# Nanobody replacements against a gammaproteobacterial sulfurtransferase

The target is a sulfurtransferase from Gammaproteobacteria.

Target sequence: MVSDDVLADLCDENGFLIQAEEWSDDIAEAFAAQEGITLTEAHWELLSLLREYFAAFGDSPANRALVNYTKQQLGTGKGNSIYLMGLFPGSPARVGSRIAGLPKPKNCL

Starting nanobody, numbered sequentially rather than by an antibody scheme: EVQLVESGGGLVQTGDSLRLSCAASGSITHYLSMAWFRQAPGKQRELVARVWFSGNTDYADFAKVRFTISRDTAKQTVYLQMSSLRPEDTAVYYCAVDKYGRLYWGQGTQVTVSS

The predicted pose of the binder on its target:
């Protein structure tokens, strides 16, 4: 639905959404498709947690902070690197924050 | 589109308890949070309590001890349990759903607490 050209116009040079108010289901699914991910309910759970984190702390979490926050909020079964990497391969913090329409995490390559 | 209908408001006395309900209709499968706000005459609308999609909760300072937000996801309903009510809690209470940064509001339910 959202084309790659339209998505690129909404993003900065690193592929992150510039205007937070432009975020939607369609934008999230477009980002996910570019990352090779089909969003499931487990993905949406983590995307919402990422946005909750941002609302509370004013920053996107780095990978360690995301693991710890997920452990605190959802338990050790989900709050671990293996689980998060399964949902958002590569860098869960980077990939997850991008799909959630959040700023690039600090110190993330 | 999301429609919200509040209920459970009314006239009560100081010290009473009251439970507000907010039923959502339409699609709310993916949202950021559900919340209660209140607005007393001549004042700005203020957050009372919020429950995030994850289940985590936030409370305004005045609500932390006396009020509890909860939800029933199967019924698409959010509740506000208010106890030890005081005259300063008199306000119109509004339900809100934050869906992807857009707030949807109910029409409000009046709570009046007499001395």
């Amino acid at each position: 639905m959202v084309s790659d050209d339209v998505l690129a116009d909404l993003c900065d040079e690193n592929g992150f959404l510039i205007q937070a108010e432009e975020w939607s289901d369609d934008i999230a699914e477009a980002f996910a498709a570019q990352e090779g991910i089909t969003l499931t309910e487990a993905h949406w759970e983590l995307l919402s947690l990422l946005r909750e984190y941002f609302a509370a702390f004013g920053d996107s979490p780095a990978n360690r902070a995301l693991v710890n926050y997920t452990k605190q909020q959802l338990g050790t079964g989900k709050g671990n690197s293996i689980y998060l990497m399964g949902l958002f391969p590569g860098s869960p913090a980077r990939v997850g924050s991008r799909i959630a329409g959040l700023p690039k995490p600090k110190n993330c390559l | 589109e999301v429609q919200l209908v509040e209920s459970g408001g009314g006239l009560v006395q100081t010290g009473d308890s009251l439970r507000l309900s907010c039923a959502a209709s339409g699609s709310i499968t993916h949202y950021l949070s559900m919340a209660w706000f209140r607005q007393a005459p001549g004042k700005q609308r203020e957050l009372v309590a919020r429950v995030w999609f994850s289940g985590n909760t936030d409370y305004a300072d005045f609500a932390k001890v006396r009020f509890t937000i909860s939800r029933d996801t199967a019924k698409q309903t959010v509740y506000l349990q208010m106890s030890s009510l005081r005259p300063e809690d008199t306000a119109v209470y509004y339900c809100a759903v934050d869906k992807y940064g857009r707030l949807y509001w109910g029409q409000g339910t009046q709570v009046t607490v007499s001395s």

All structures and binding effects described here come from computational prediction, not from measurement.

## F53I

Replacing F53 in the nanobody's CDR2 with isoleucine greatly increases predicted affinity. The starting design has no reliable binding pose, whereas I53 settles against S48, L49 and E52 on a target helix. A compact, branched hydrocarbon probably fits this surface better than an aromatic ring. This design becomes the parent, the best so far and the basis for further replacements.

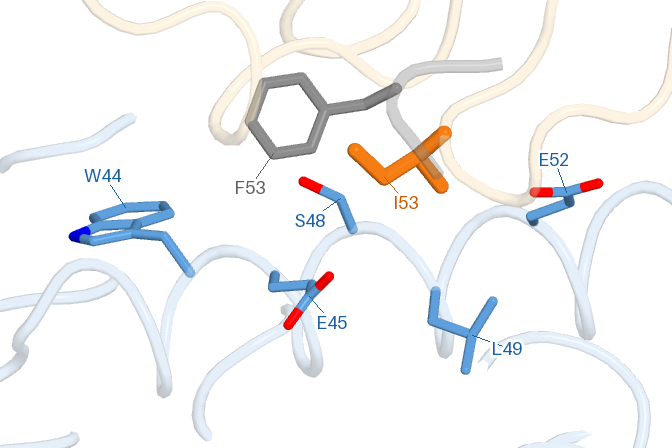
F53I, with the old side chain in gray, the new one in orange and target residues, including S48, L49 and E52, in blue. In every panel, a dashed line is a polar contact in that particular model; some don't hold up in repeat predictions, and the text doesn't count them.

## L32I

The CDR1 replacement L32I is favored by the calculation. Both side chains lie against target R51 and E52, so the contacts do not explain the gain. Isoleucine branches closer to the backbone, which may subtly adjust the fit or steady the loop. I32 is carried forward.

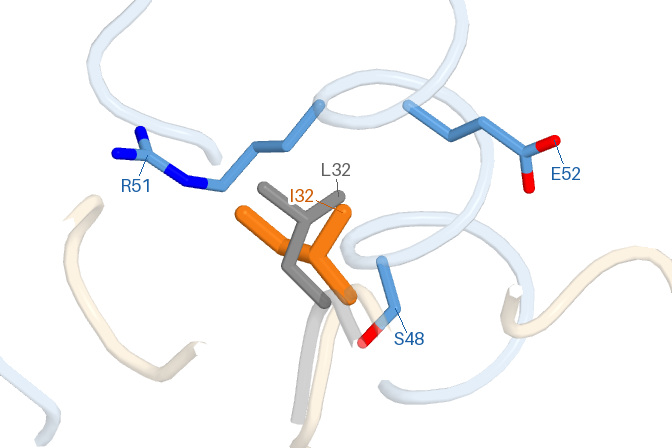
L32I beside target S48, R51 and E52.

## T29F, I53G, N56R and Y100F

Together, these replacements are expected to hurt binding badly, and no dependable pose remains. In the parent, T29 rests on target W44 and E45, N56 hydrogen-bonds to target E52 and Q73, and Y100 in CDR3 covers target W23, S24 and D25, hydrogen-bonding to the last. Glycine also removes the packing of I53. With all three loops altered, no single replacement can be blamed.

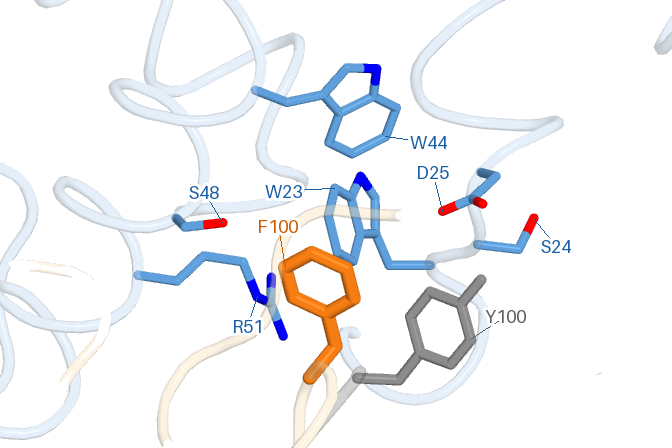
Y100F laid onto the parent's pose, near target W23, S24, D25 and W44.

## H30V

Predicted affinity decreases sharply with H30V in CDR1. The parent's histidine hydrogen-bonds to target E41 and leans on W44, while the valine design has no convincing pose. Valine cannot make that side-chain bond, which may matter with the loops as they stand in this parent. H30 stays.

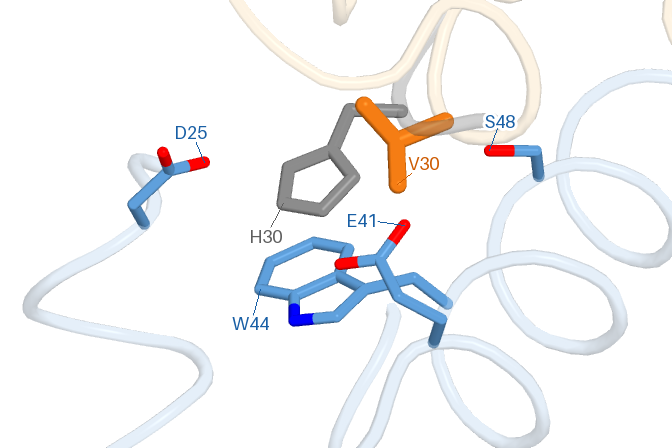
H30V placed on the parent's pose, near target E41 and W44.

## I53L, S54G, N56L and G101L

The calculation strongly disfavors this combination and finds no reliable pose. Nanobody S54 and N56 both hydrogen-bond to target E52, and N56 also bonds to Q73; glycine and leucine lack the polar side chains for this. The design also reshapes position 53 and adds bulk at G101, which only grazes target R51. Losing the polar groups is a plausible cause, but it is not isolated.

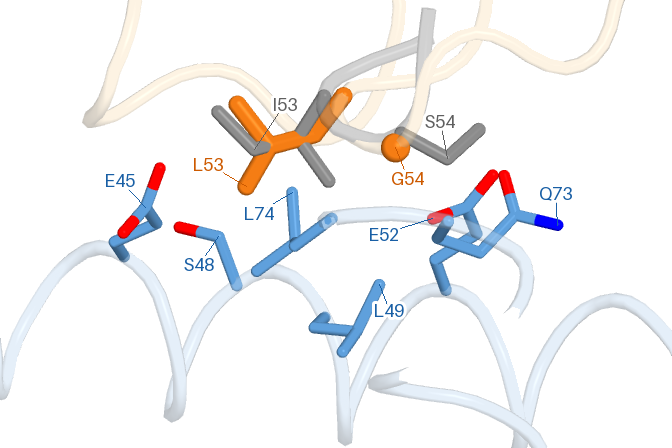
I53L and S54G near target S48, L49, E52 and Q73.

## I32A, I53F, N56G and K99R

This set is expected to weaken binding greatly, and its pose is unresolved. Alanine shortens the side chain lying against target R51 and E52, F53 restores the starting residue, and glycine removes the hydrogen-bonding amide of N56. Arginine keeps the charge that K99 uses in a salt bridge with target D25, but changes its geometry. Any of these could contribute.

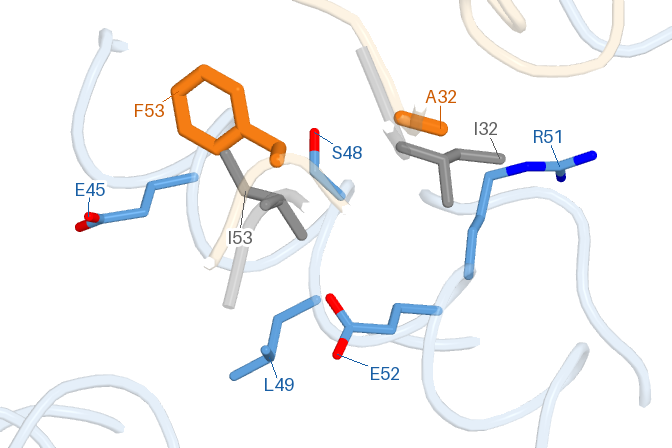
I53F and I32A beside target S48, L49, R51 and E52.

## H30T

Threonine at nanobody position 30 is strongly disfavored by the calculation. The pose shifts, and T30 makes no steady contact where histidine engaged target E41 and W44. The hydrogen bonds from nanobody S27 to target E41 and from the T29 backbone to target S48 also disappear. Nanobody I32 trades target E52 for S48, and Y100 gains packing on target W44, but this apparently does not compensate.

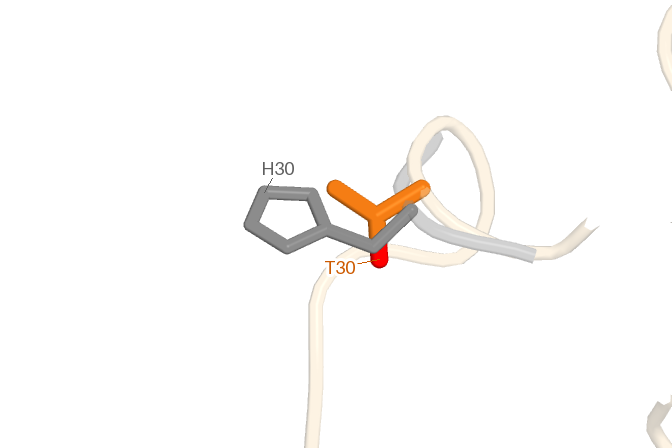
H30T with the parent laid onto the new pose, where no target residue is close enough to be drawn.

## T29R

With T29R in CDR1, predicted affinity falls steeply and no trustworthy pose is found. Threonine packs against target W44 and E45 while its backbone hydrogen-bonds to S48. Arginine might seem a good partner for the nearby acidic residues, but its long side chain may not fit where the small one does.

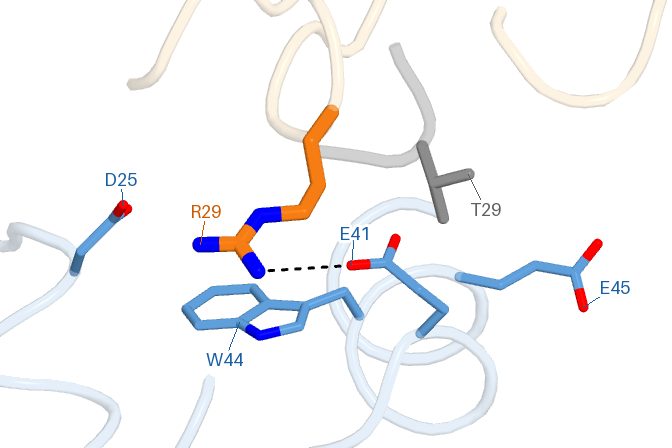
T29R near target D25, E41, W44 and E45.

## Y31R

Y31R, also in CDR1, is expected to hurt considerably, leaving the pose uncertain. The tyrosine only brushes target S48, so lost contacts explain little. An aromatic ring here may support the loop's shape, or a positive charge may be poorly tolerated.

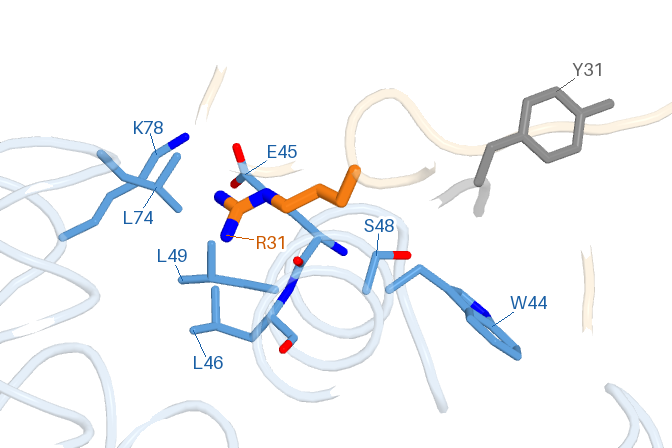
Y31R laid onto the parent's pose, near target E45, S48, L49 and K78.

## H30N

The calculation disfavors H30N by a wide margin and yields no dependable pose. Asparagine can donate a hydrogen bond, but it is shorter than histidine and has no ring to lay against target W44. Polarity alone seems insufficient to reproduce the histidine's interactions with that residue and target E41.

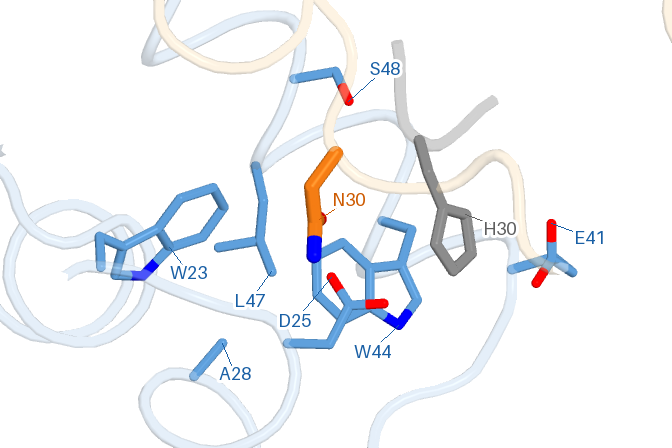
H30N placed on the parent's pose, near target D25, E41 and W44.

## H30V, Y31F, S33Y and Y100G

Predicted affinity increases with these replacements, and the design becomes the new parent. V30 keeps the packing on target W44 but gives up the bond to E41. F31 still only brushes target S48, and Y33, like the serine before it, has no steady contact. G100 sheds the tyrosine's contacts and forms a backbone-to-backbone hydrogen bond with target D25.

Nearby, nanobody I32 gains target W23 and S48 while leaving E52, and the hydrogen bonds of nanobody S27 and T29 are lost. Removing the bulky Y100 may let the loops settle differently, though no replacement can be credited individually. H30V was strongly disfavored alone, so its effect evidently depends on the other changes.

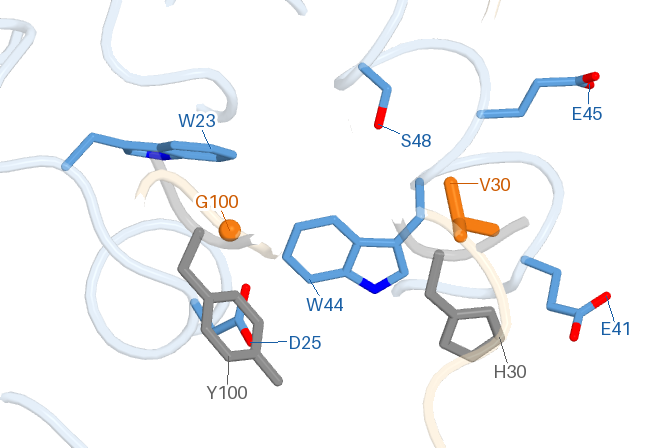
Y100G and H30V with the previous parent laid onto the new pose, near target W23, D25, E41 and W44.

## I53L

On its own, I53L in CDR2 is disfavored by the calculation. Isoleucine packs against target S48 and L49, whereas leucine touches E45 and S48. Nanobody I32 and W52 gain contacts, but S54 loses its backbone bond to target E52, and both S54 and N56 part from target Q73. Moving the side-chain branch appears to displace CDR2 from its polar partners, so I53 is retained.

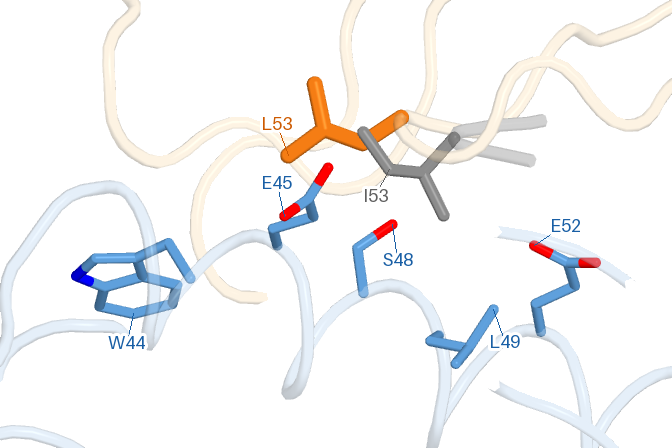
I53L beside target E45, S48, L49 and E52.

## T29K, K99H, G100Y and G101D

This design is expected to bind far more weakly than the parent and has no reliable pose. Lysine lengthens position 29, which now rests on target E41. In CDR3, the mostly neutral histidine is a poor substitute for K99 in the salt bridge with target D25, tyrosine restores bulk at 100, and D101 adds negative charge to a loop facing that aspartate. Their separate effects are unknown.

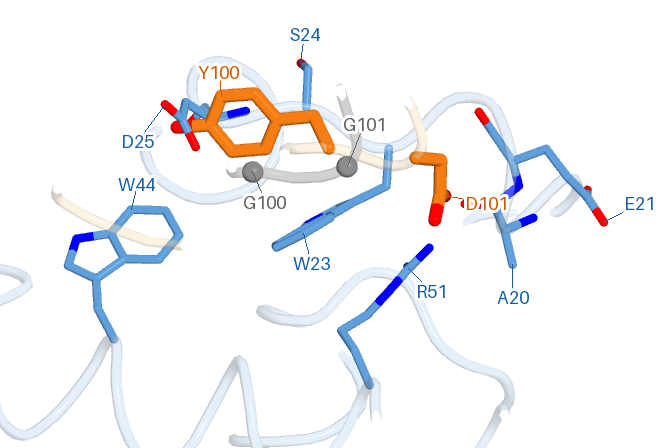
G100Y and G101D laid onto the parent's pose, near target E21, W23, S24 and D25.

## G100P

Proline at CDR3 position 100 produces a large decrease in predicted affinity. It keeps the backbone bond with target D25 and adds packing on W23, D25 and W44. Other contacts form too, but nanobody I53 leaves target L49, and S54 loses both its backbone bond to target E52 and its packing on Q73. Filling space at CDR3 may unseat CDR2, costing more than it gains.

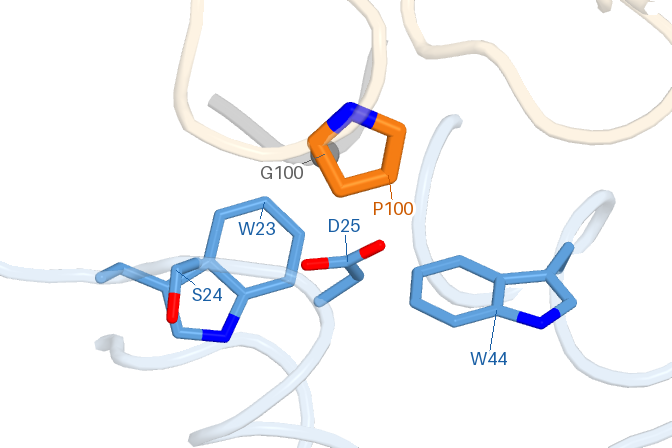
G100P beside target W23, S24, D25 and W44.

## T29K, W52R, I53Y and K99H

These replacements are strongly disfavored by the calculation, and no clear pose emerges. Nanobody W52 packs on target E52 and A55, and arginine would exchange its broad ring for a flexible, charged chain. Tyrosine puts an aromatic ring back at 53, while T29K and K99H again alter the contacts with target E41 and D25. The loss cannot be assigned to any one of them.

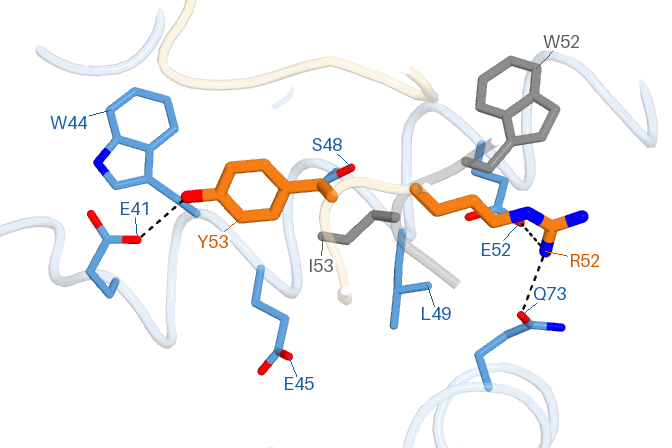
I53Y and W52R near target S48, L49, E52 and Q73.

## G100F

G100F in CDR3 is expected to hurt binding substantially. Phenylalanine keeps the backbone bond with target D25 and packs on W23, D25 and W44, and the backbone of nanobody F31 gains a bond to target S48. However, K99 loses its salt bridge with target D25. As with proline, added packing seems to come at the expense of an interaction elsewhere.

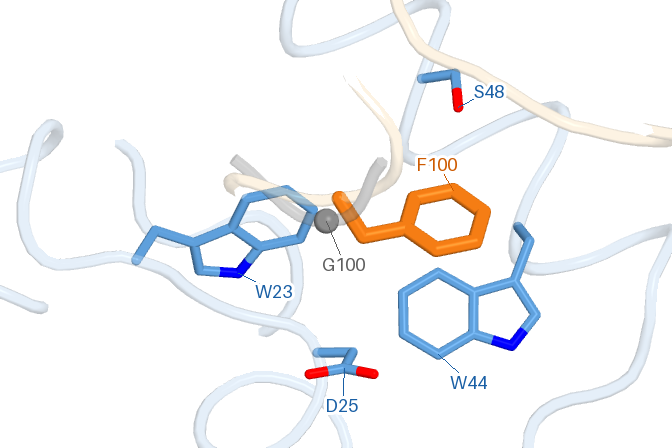
G100F beside target W23, D25, W44 and S48.

## What the predictions favor

The best design overall carries H30V, Y31F, L32I, S33Y, F53I and Y100G. It has a confidently modelled interface and far higher predicted affinity than the starting nanobody.

Final sequence: EVQLVESGGGLVQTGDSLRLSCAASGSITVFIYMAWFRQAPGKQRELVARVWISGNTDYADFAKVRFTISRDTAKQTVYLQMSSLRPEDTAVYYCAVDKGGRLYWGQGTQVTVSS

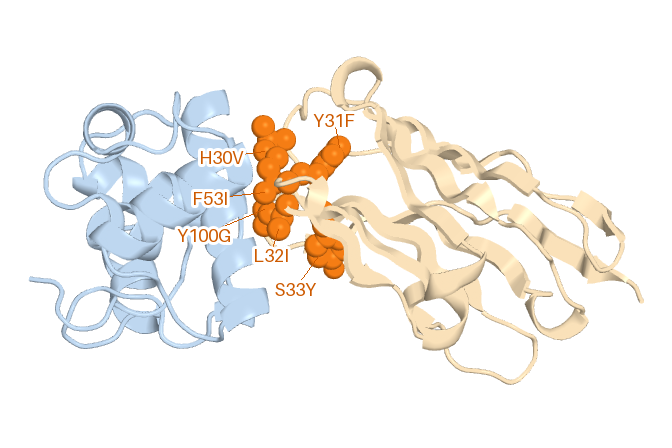
The final complex, with the target in pale blue, the nanobody in pale orange and side chains that differ from the start as orange spheres.

Against this target, the predictions favor compact, branched side chains on the helix running from E41 to A55. Nanobody I53 covers target S48 and L49, and I32 touches target S48, R51 and the loop residue W23; at both positions isoleucine is preferred to leucine. Nanobody T29 rests on target E41, and V30 on target W44, although valine is favored only alongside its accompanying replacements.

Around this core, the modelled interface uses the broad ring of nanobody W52 against target E52 and A55, and small polar side chains at nanobody 54 and 56 for target E52 and Q73. Target D25 takes a salt bridge from nanobody K99 and a backbone bond from G100.

The calculations argue against phenylalanine at nanobody position 53, arginine at 29 or 31, and replacing H30 in isolation. Once glycine occupies position 100, they disfavor proline and phenylalanine there. Extra packing is not expected to help when it disturbs the polar interactions with target D25, E52 and Q73.